Mutating a minibinder against bacterial thymidylate kinase

Our target is a bacterial thymidylate kinase, the enzyme that phosphorylates dTMP on the way to DNA synthesis.

Target sequence: MQEKAPKGLFVTFEGIDGCGKTTQALLTYRHLLARGHQVKLFREPGSTAVAERIRQILLDSKLSMVDVTELLLYEAARAEITARELRPVLSRGHIVLCDRFYDSTTAYQGYGRKLDIRMVRSLHRIAVGDMVPDITFLFDIDLATAYSRRGESPDRLESQSKAFFKRVRNGFLTIARRERKRVKVIDGVQTVEDVFNDVKKILTRKLRLHESSRAT

We start from this 91-residue minibinder: EDDFEIKFLTALEKKAEKVEDKFIKNGLPPTESTLKKFIKSLMKFTPEFLKKEGKSIFKNPEFQEAFLVVAGYFFGDYEQFEKIFKEIMEE

The site includes a helical stretch of the target from Thr22 to Leu33, a strand carrying Leu41 and Arg43, neighboring Asp99, and flanking patches around Arg55 and Glu193. The binder meets it mainly with its first and third helices. Every structure and outcome here is computed, not measured. Each step mutates the best design so far, which we call the reference.

Step 1. We begin with V69E, classified as affinity-reducing in the prediction. The binder's Val69, on helix 3, rests against the target's Tyr29. Glutamate keeps that contact and adds a salt bridge to the target's Arg30, but the bridge probably cannot repay the cost of putting a charge beside an aromatic ring.

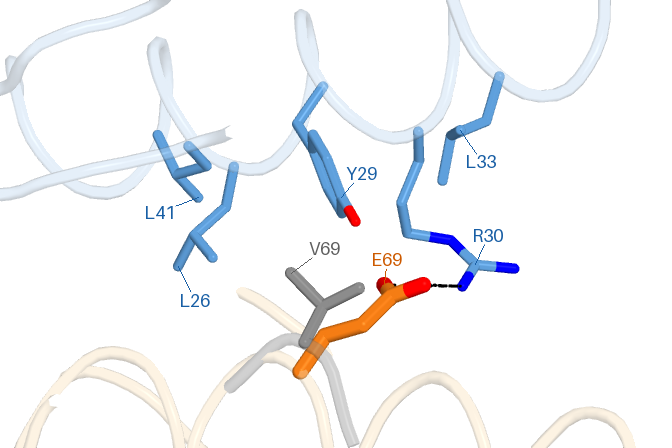
V69E near target Tyr29 and Arg30, with the old side chain gray, the new one orange and target residues blue. Throughout, dashed lines are the polar contacts of just the one model drawn; the description keeps to bonds found in a majority of the models.

Step 2. With E65W, Y73Q and Y78T installed, the binder is predicted to be far inferior. In the reference, Glu65 grazes the target's Arg30, and Tyr78 hydrogen-bonds to the backbone of target Leu41. Tyr73 nestles among target Thr22, Leu26, Leu41, Arg43 and Asp99. Losing that ring may matter, but the variant has no reliable pose and we cannot separate the mutations.

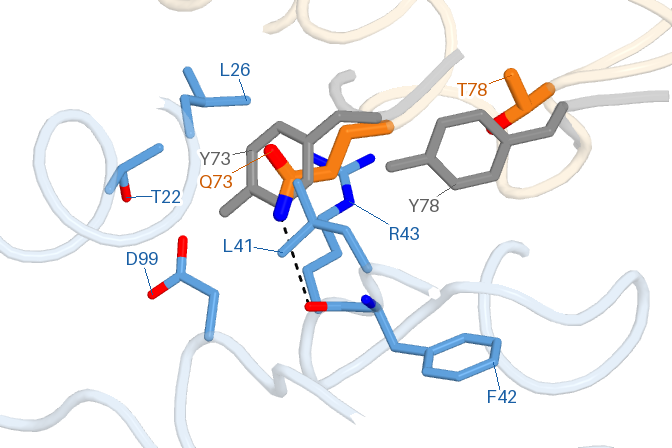
Y73Q and Y78T, with target Leu26, Leu41, Arg43 and Asp99.

Step 3. For modelled binding, F74H is detrimental. Histidine keeps this helix 3 position's backbone hydrogen bond with target Arg43, but the binder's Tyr73 and Lys25 lose theirs with target Arg43 and Lys62. Perhaps the smaller, more polar ring seats the helix less well.

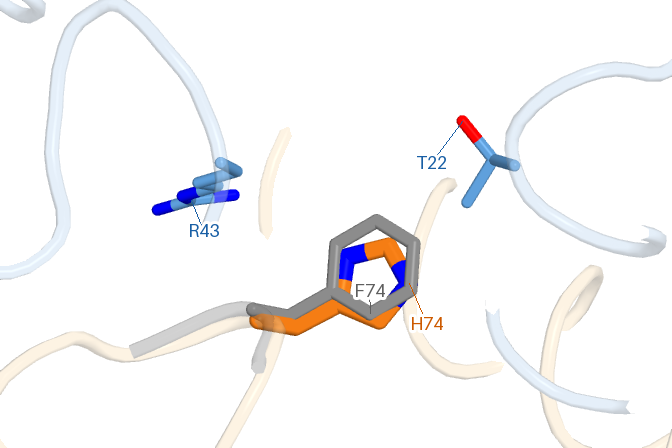
F74H beside target Thr22 and Arg43.

Step 4. With E5L, E20W and V69Y, predicted binding comes out far weaker than for the reference. On helix 1 we remove Glu5's salt bridge to target Arg30 and Glu20's bridges to Arg43 and Arg55, while adding bulk beside target Tyr29. No dependable pose emerges, and any of these could contribute.

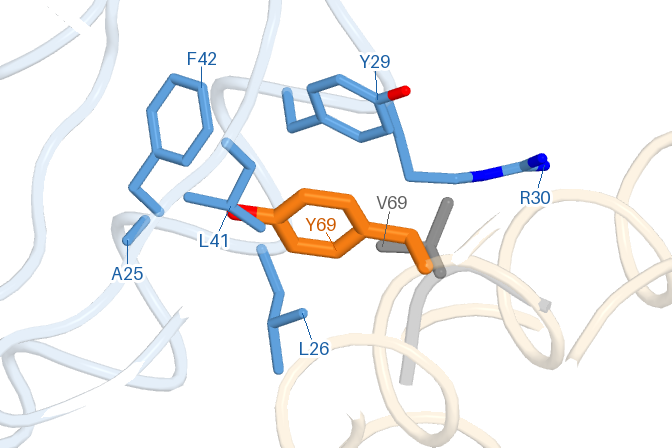
V69Y laid onto the earlier design's pose, near target Tyr29, Arg30 and Leu41.

Step 5. Our summary for A66S: a predicted improvement. Ala66 on helix 3 lies against target Arg30, which serine only brushes. The binder's Leu9 gains contact with target Leu26, while Tyr73 loses its backbone bond with Arg43. These contacts do not clearly explain the gain. Ser66 joins the reference.

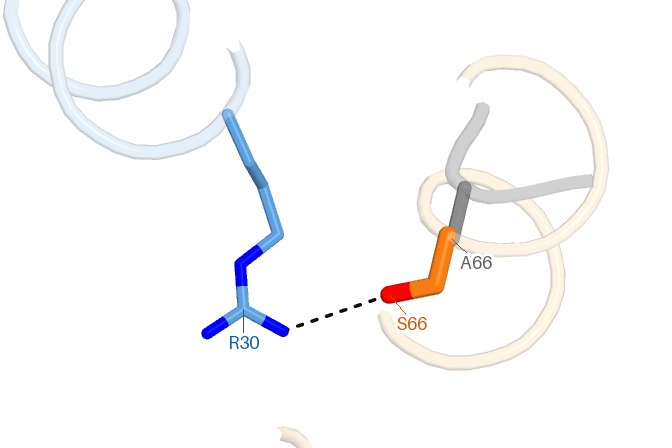
A66S beside target Arg30.

Step 6. Next come T10A, E20D and Y73H, together classified as strongly affinity-reducing in the model. Thr10 only skims target Thr23, but Glu20 reaches target Arg43 and Arg55, and Tyr73 hydrogen-bonds to Asp99. All three side chains shrink, and without a trustworthy pose we cannot assign the loss.

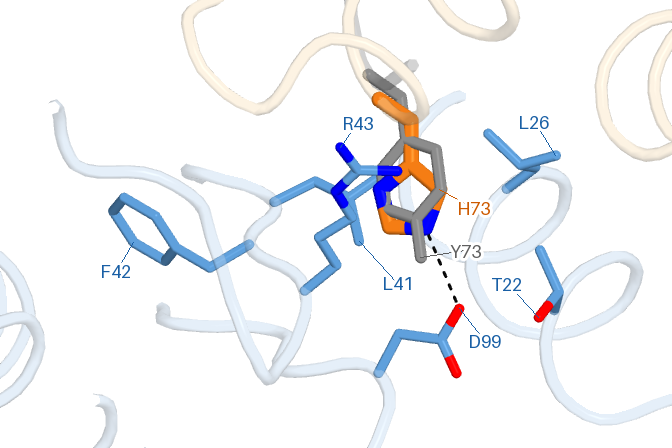
Y73H amid target Leu26, Leu41, Arg43 and Asp99.

Step 7. With E13D installed, we expect a far inferior binder. Glu13 on helix 1 lies across target Thr22, Thr23 and Leu26, hydrogen-bonding to both the side chain and backbone of Thr23. Aspartate keeps the charge but is one carbon shorter, and the complex becomes uncertain. Reach seems to matter here.

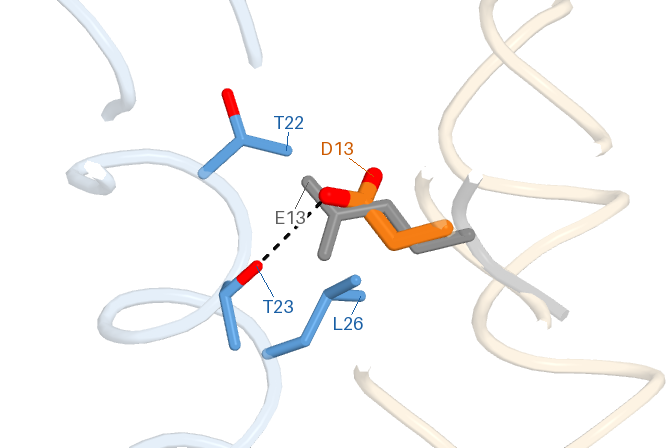
E13D with target Thr22, Thr23 and Leu26.

Step 8. D3N is neutral for predicted binding. Asp3, early in helix 1, sits near the target's like-charged Glu193. Asparagine removes that repulsion and hardly touches the glutamate, while the binder's Val69 picks up target Leu26. The repulsion apparently costs little, and we keep the reference.

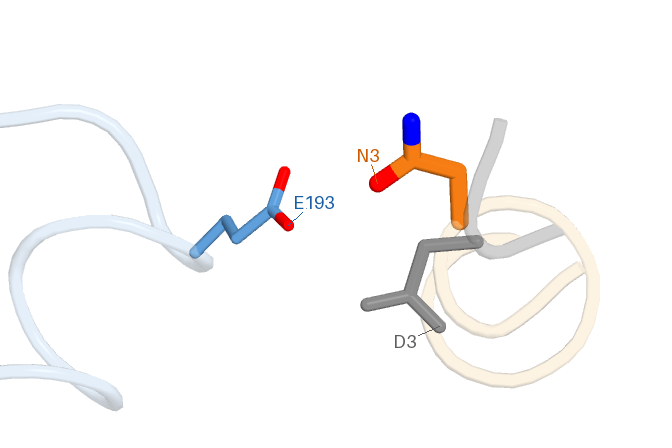
D3N beside target Glu193.

Step 9. With S66I, computed binding comes out stronger than for the reference. Where serine brushes target Arg30, isoleucine packs against it, plausibly using the nonpolar stem of the arginine. The binder's Glu65 also gains a salt bridge to Arg30, though Glu13 loses its bond to the Thr23 backbone. We carry Ile66 forward.

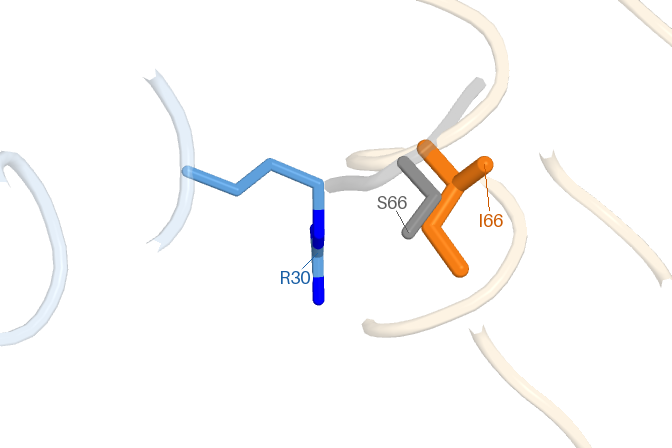
S66I beside target Arg30.

Step 10. G76D amounts to a predicted setback. Gly76, in a binder loop, comes close to target Arg43, Ser47 and Glu52, whereas aspartate makes no lasting contact. The loop may need glycine's flexibility, or Glu52 may repel the new charge; the contacts do not settle it.

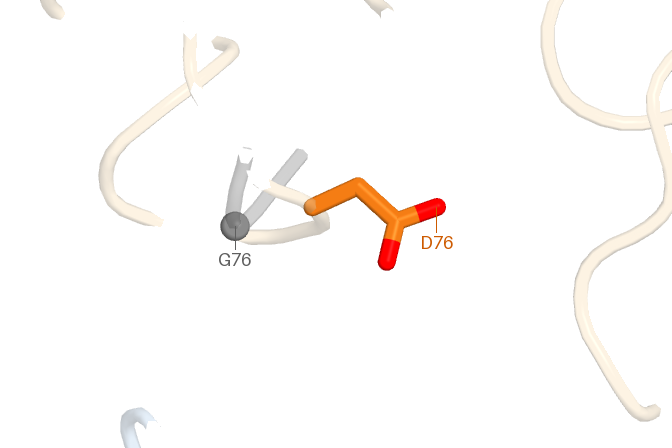
G76D, with the old binder laid onto the new pose and no target residue close enough to draw.

Step 11. The combination of E13N, E20A and Y73H is classified as lowering predicted affinity. Asn13 still hydrogen-bonds to target Thr23 but loses its packing, and Ala20 gives up the bridges to target Arg43 and Arg55. His73 retains most of tyrosine's contacts, including the bond to Asp99. The helix 1 losses are plausible causes, though this step isolates neither.

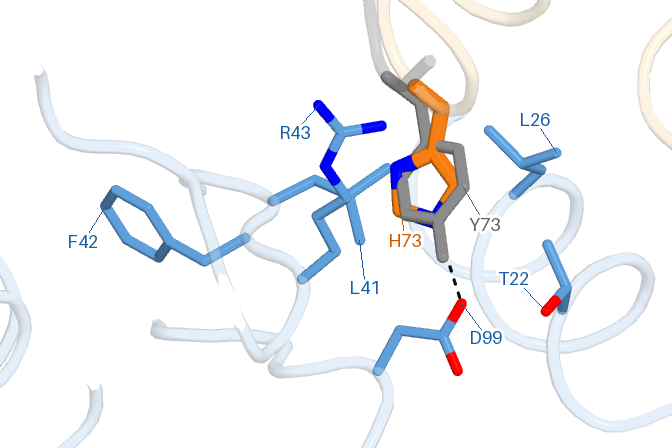
Y73H with target Thr22, Leu41, Arg43 and Asp99.

Step 12. With N26D, L28N and V69G installed, the modelled binder proves far inferior. The binder's Asn26 and Leu28 only skirt target Lys62 and Gln56, so little contact is at stake there. Gly69 gives up valine's packing on target Tyr29 and Arg30, and the binder's Ile6 leaves Val192 and Glu193. Glycine also tends to destabilize helices, making it a suspect, though an unproven one.

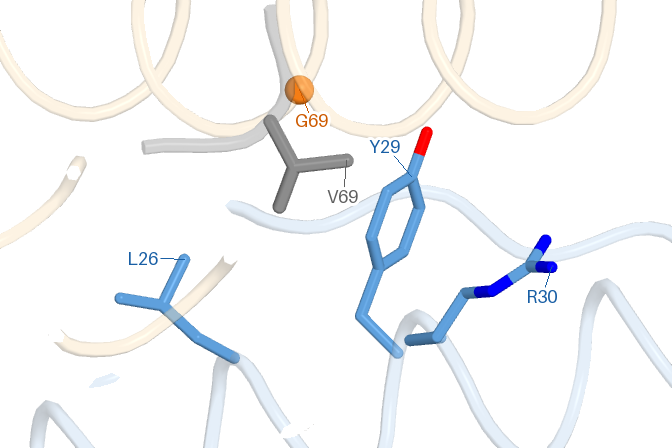
V69G near target Leu26, Tyr29 and Arg30.

Step 13. E13N, now alone, is detrimental to predicted binding. Asparagine keeps the hydrogen bond to target Thr23 and the contact with Leu26, but no longer packs on either threonine. Both shorter replacements thus fall behind glutamate, suggesting that length counts. Why aspartate fares worse than asparagine remains unclear.

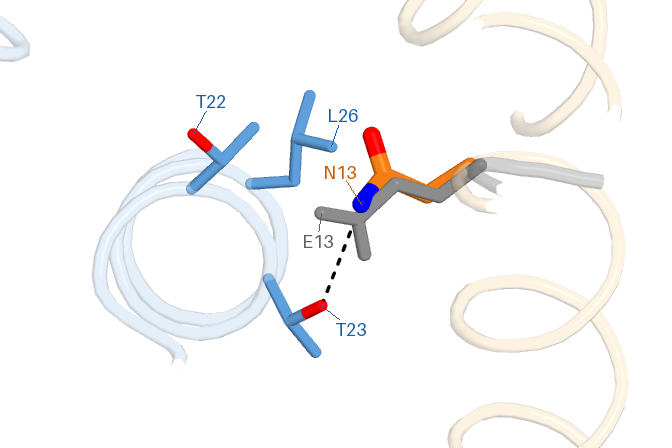
E13N with target Thr22, Thr23 and Leu26.

Step 14. With E5W, expected binding is weaker than for the reference. Tryptophan still leans on target Arg30 but cannot form glutamate's salt bridge, and the binder's Glu65 loses its bridge too. New contacts elsewhere, including binder Asp2 with target Lys200, do not compensate. Arg30 appears to favor acidic partners at these positions.

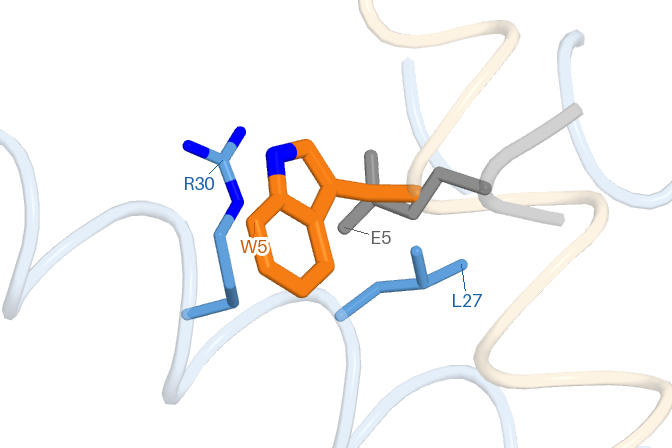
E5W near target Leu27 and Arg30.

Step 15. In summary, D3K, K25E and Y73H together are a predicted improvement. Lys3 brings a complementary charge to target Glu193 but scarcely reaches it. Glu25 keeps the backbone bond with target Lys62, now with an opposite charge nearby. His73 lets go of target Thr22, retains the Asp99 bond and adds a backbone bond with Arg43, while the binder's Phe74 takes up Thr22 and Val70 meets Leu26. No mutation earns the credit alone, especially as Y73H also appears in two losing combinations. All three enter the reference.

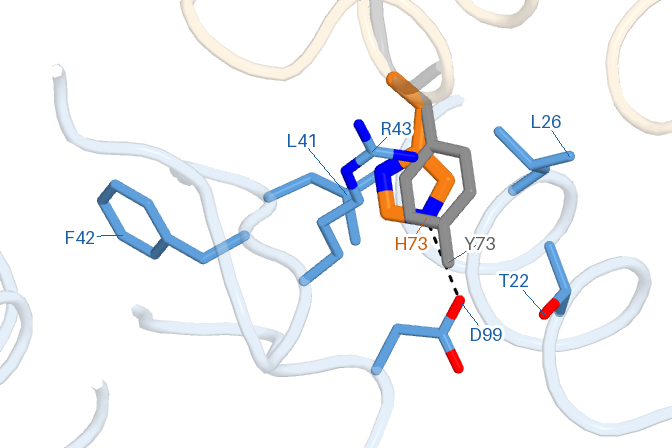
Y73H surrounded by target Thr22, Leu26, Leu41, Arg43 and Asp99.

Step 16. For L9V, the computed classification is affinity-reducing. Like leucine, valine on helix 1 touches target Leu26 and Leu27, and contacts elsewhere shift both ways, so they offer no clear explanation. Valine's shorter reach and lower helix propensity may be responsible.

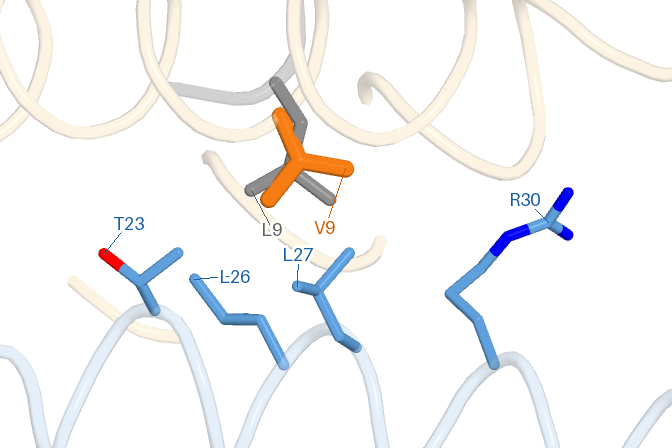
L9V facing target Leu26 and Leu27.

Step 17. With E1M installed, we predict a roughly equivalent binder. Glu1 has no stable contact, while methionine settles on target Leu27 and Arg30. Packing from a presumably mobile chain end seems to add little, and the reference stays.

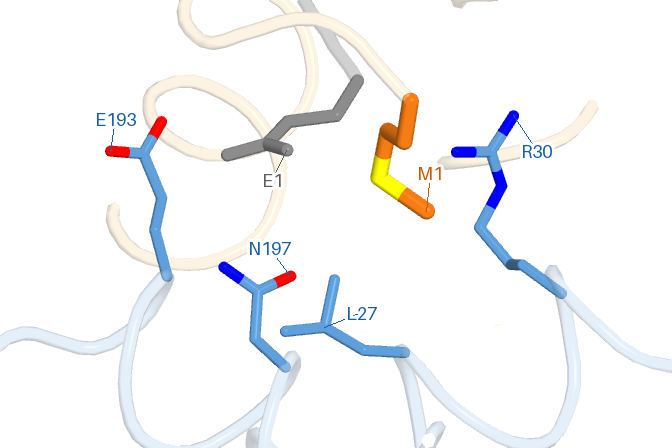
E1M near target Leu27 and Arg30.

Step 18. Together, E1M, L9V and E20D are strongly detrimental to modelled binding. Met1 spreads onto target Leu27, Arg30, His31 and Phe196, and Val9 keeps both target leucines. Asp20 retains the bridges to Arg43 and Arg55, but the binder's Ile24 loses target Asp60. The drop exceeds that of L9V alone, so the shorter acid may contribute, though E20D is never tested by itself.

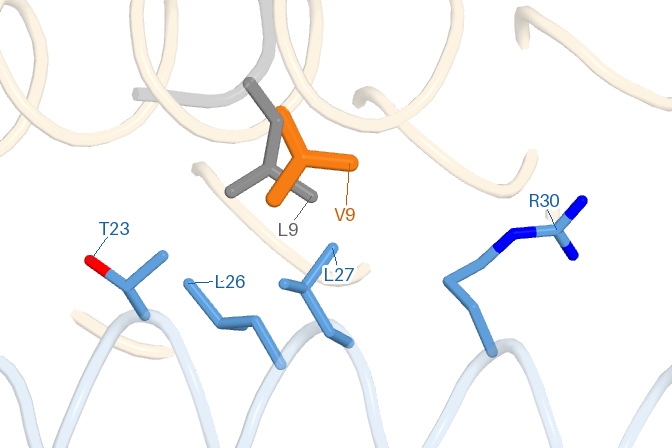
L9V with target Thr23, Leu26, Leu27 and Arg30.

The best design overall comes from step 15. It carries D3K, K25E, A66I and Y73H, and is predicted to bind far better than the start, with a confidently modelled interface.

Final sequence: EDKFEIKFLTALEKKAEKVEDKFIENGLPPTESTLKKFIKSLMKFTPEFLKKEGKSIFKNPEFQEIFLVVAGHFFGDYEQFEKIFKEIMEE

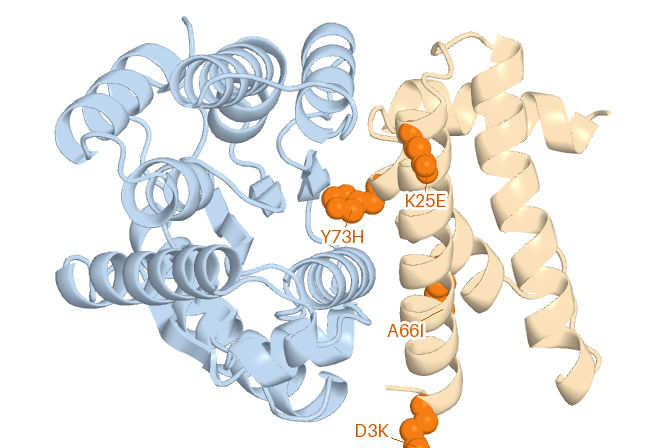
The final complex, with the target pale blue, the binder pale orange and side chains that differ from the start as orange spheres.

So what does this target want? On helix 1, the predictions favor a full-length glutamate at 13 against the target's Thr22 and Thr23, and leucine at 9 against Leu26 and Leu27. Around target Arg30, they favor isoleucine at binder position 66, with acidic partners such as Glu5, Glu62 and Glu65, and valine at 69 against Tyr29. Near target Arg43, they favor Phe74, Gly76 and a hydrogen-bonding ring at 73, either tyrosine or histidine, that reaches Asp99. Glu20 seems worth keeping for Arg43 and Arg55, although that evidence comes only from combinations.

The predictions argue against shortening positions 9 or 13, putting an acid at 69 or 76, and trading Glu5's charge for bulk. An extra contact or salt bridge does not by itself improve predicted binding.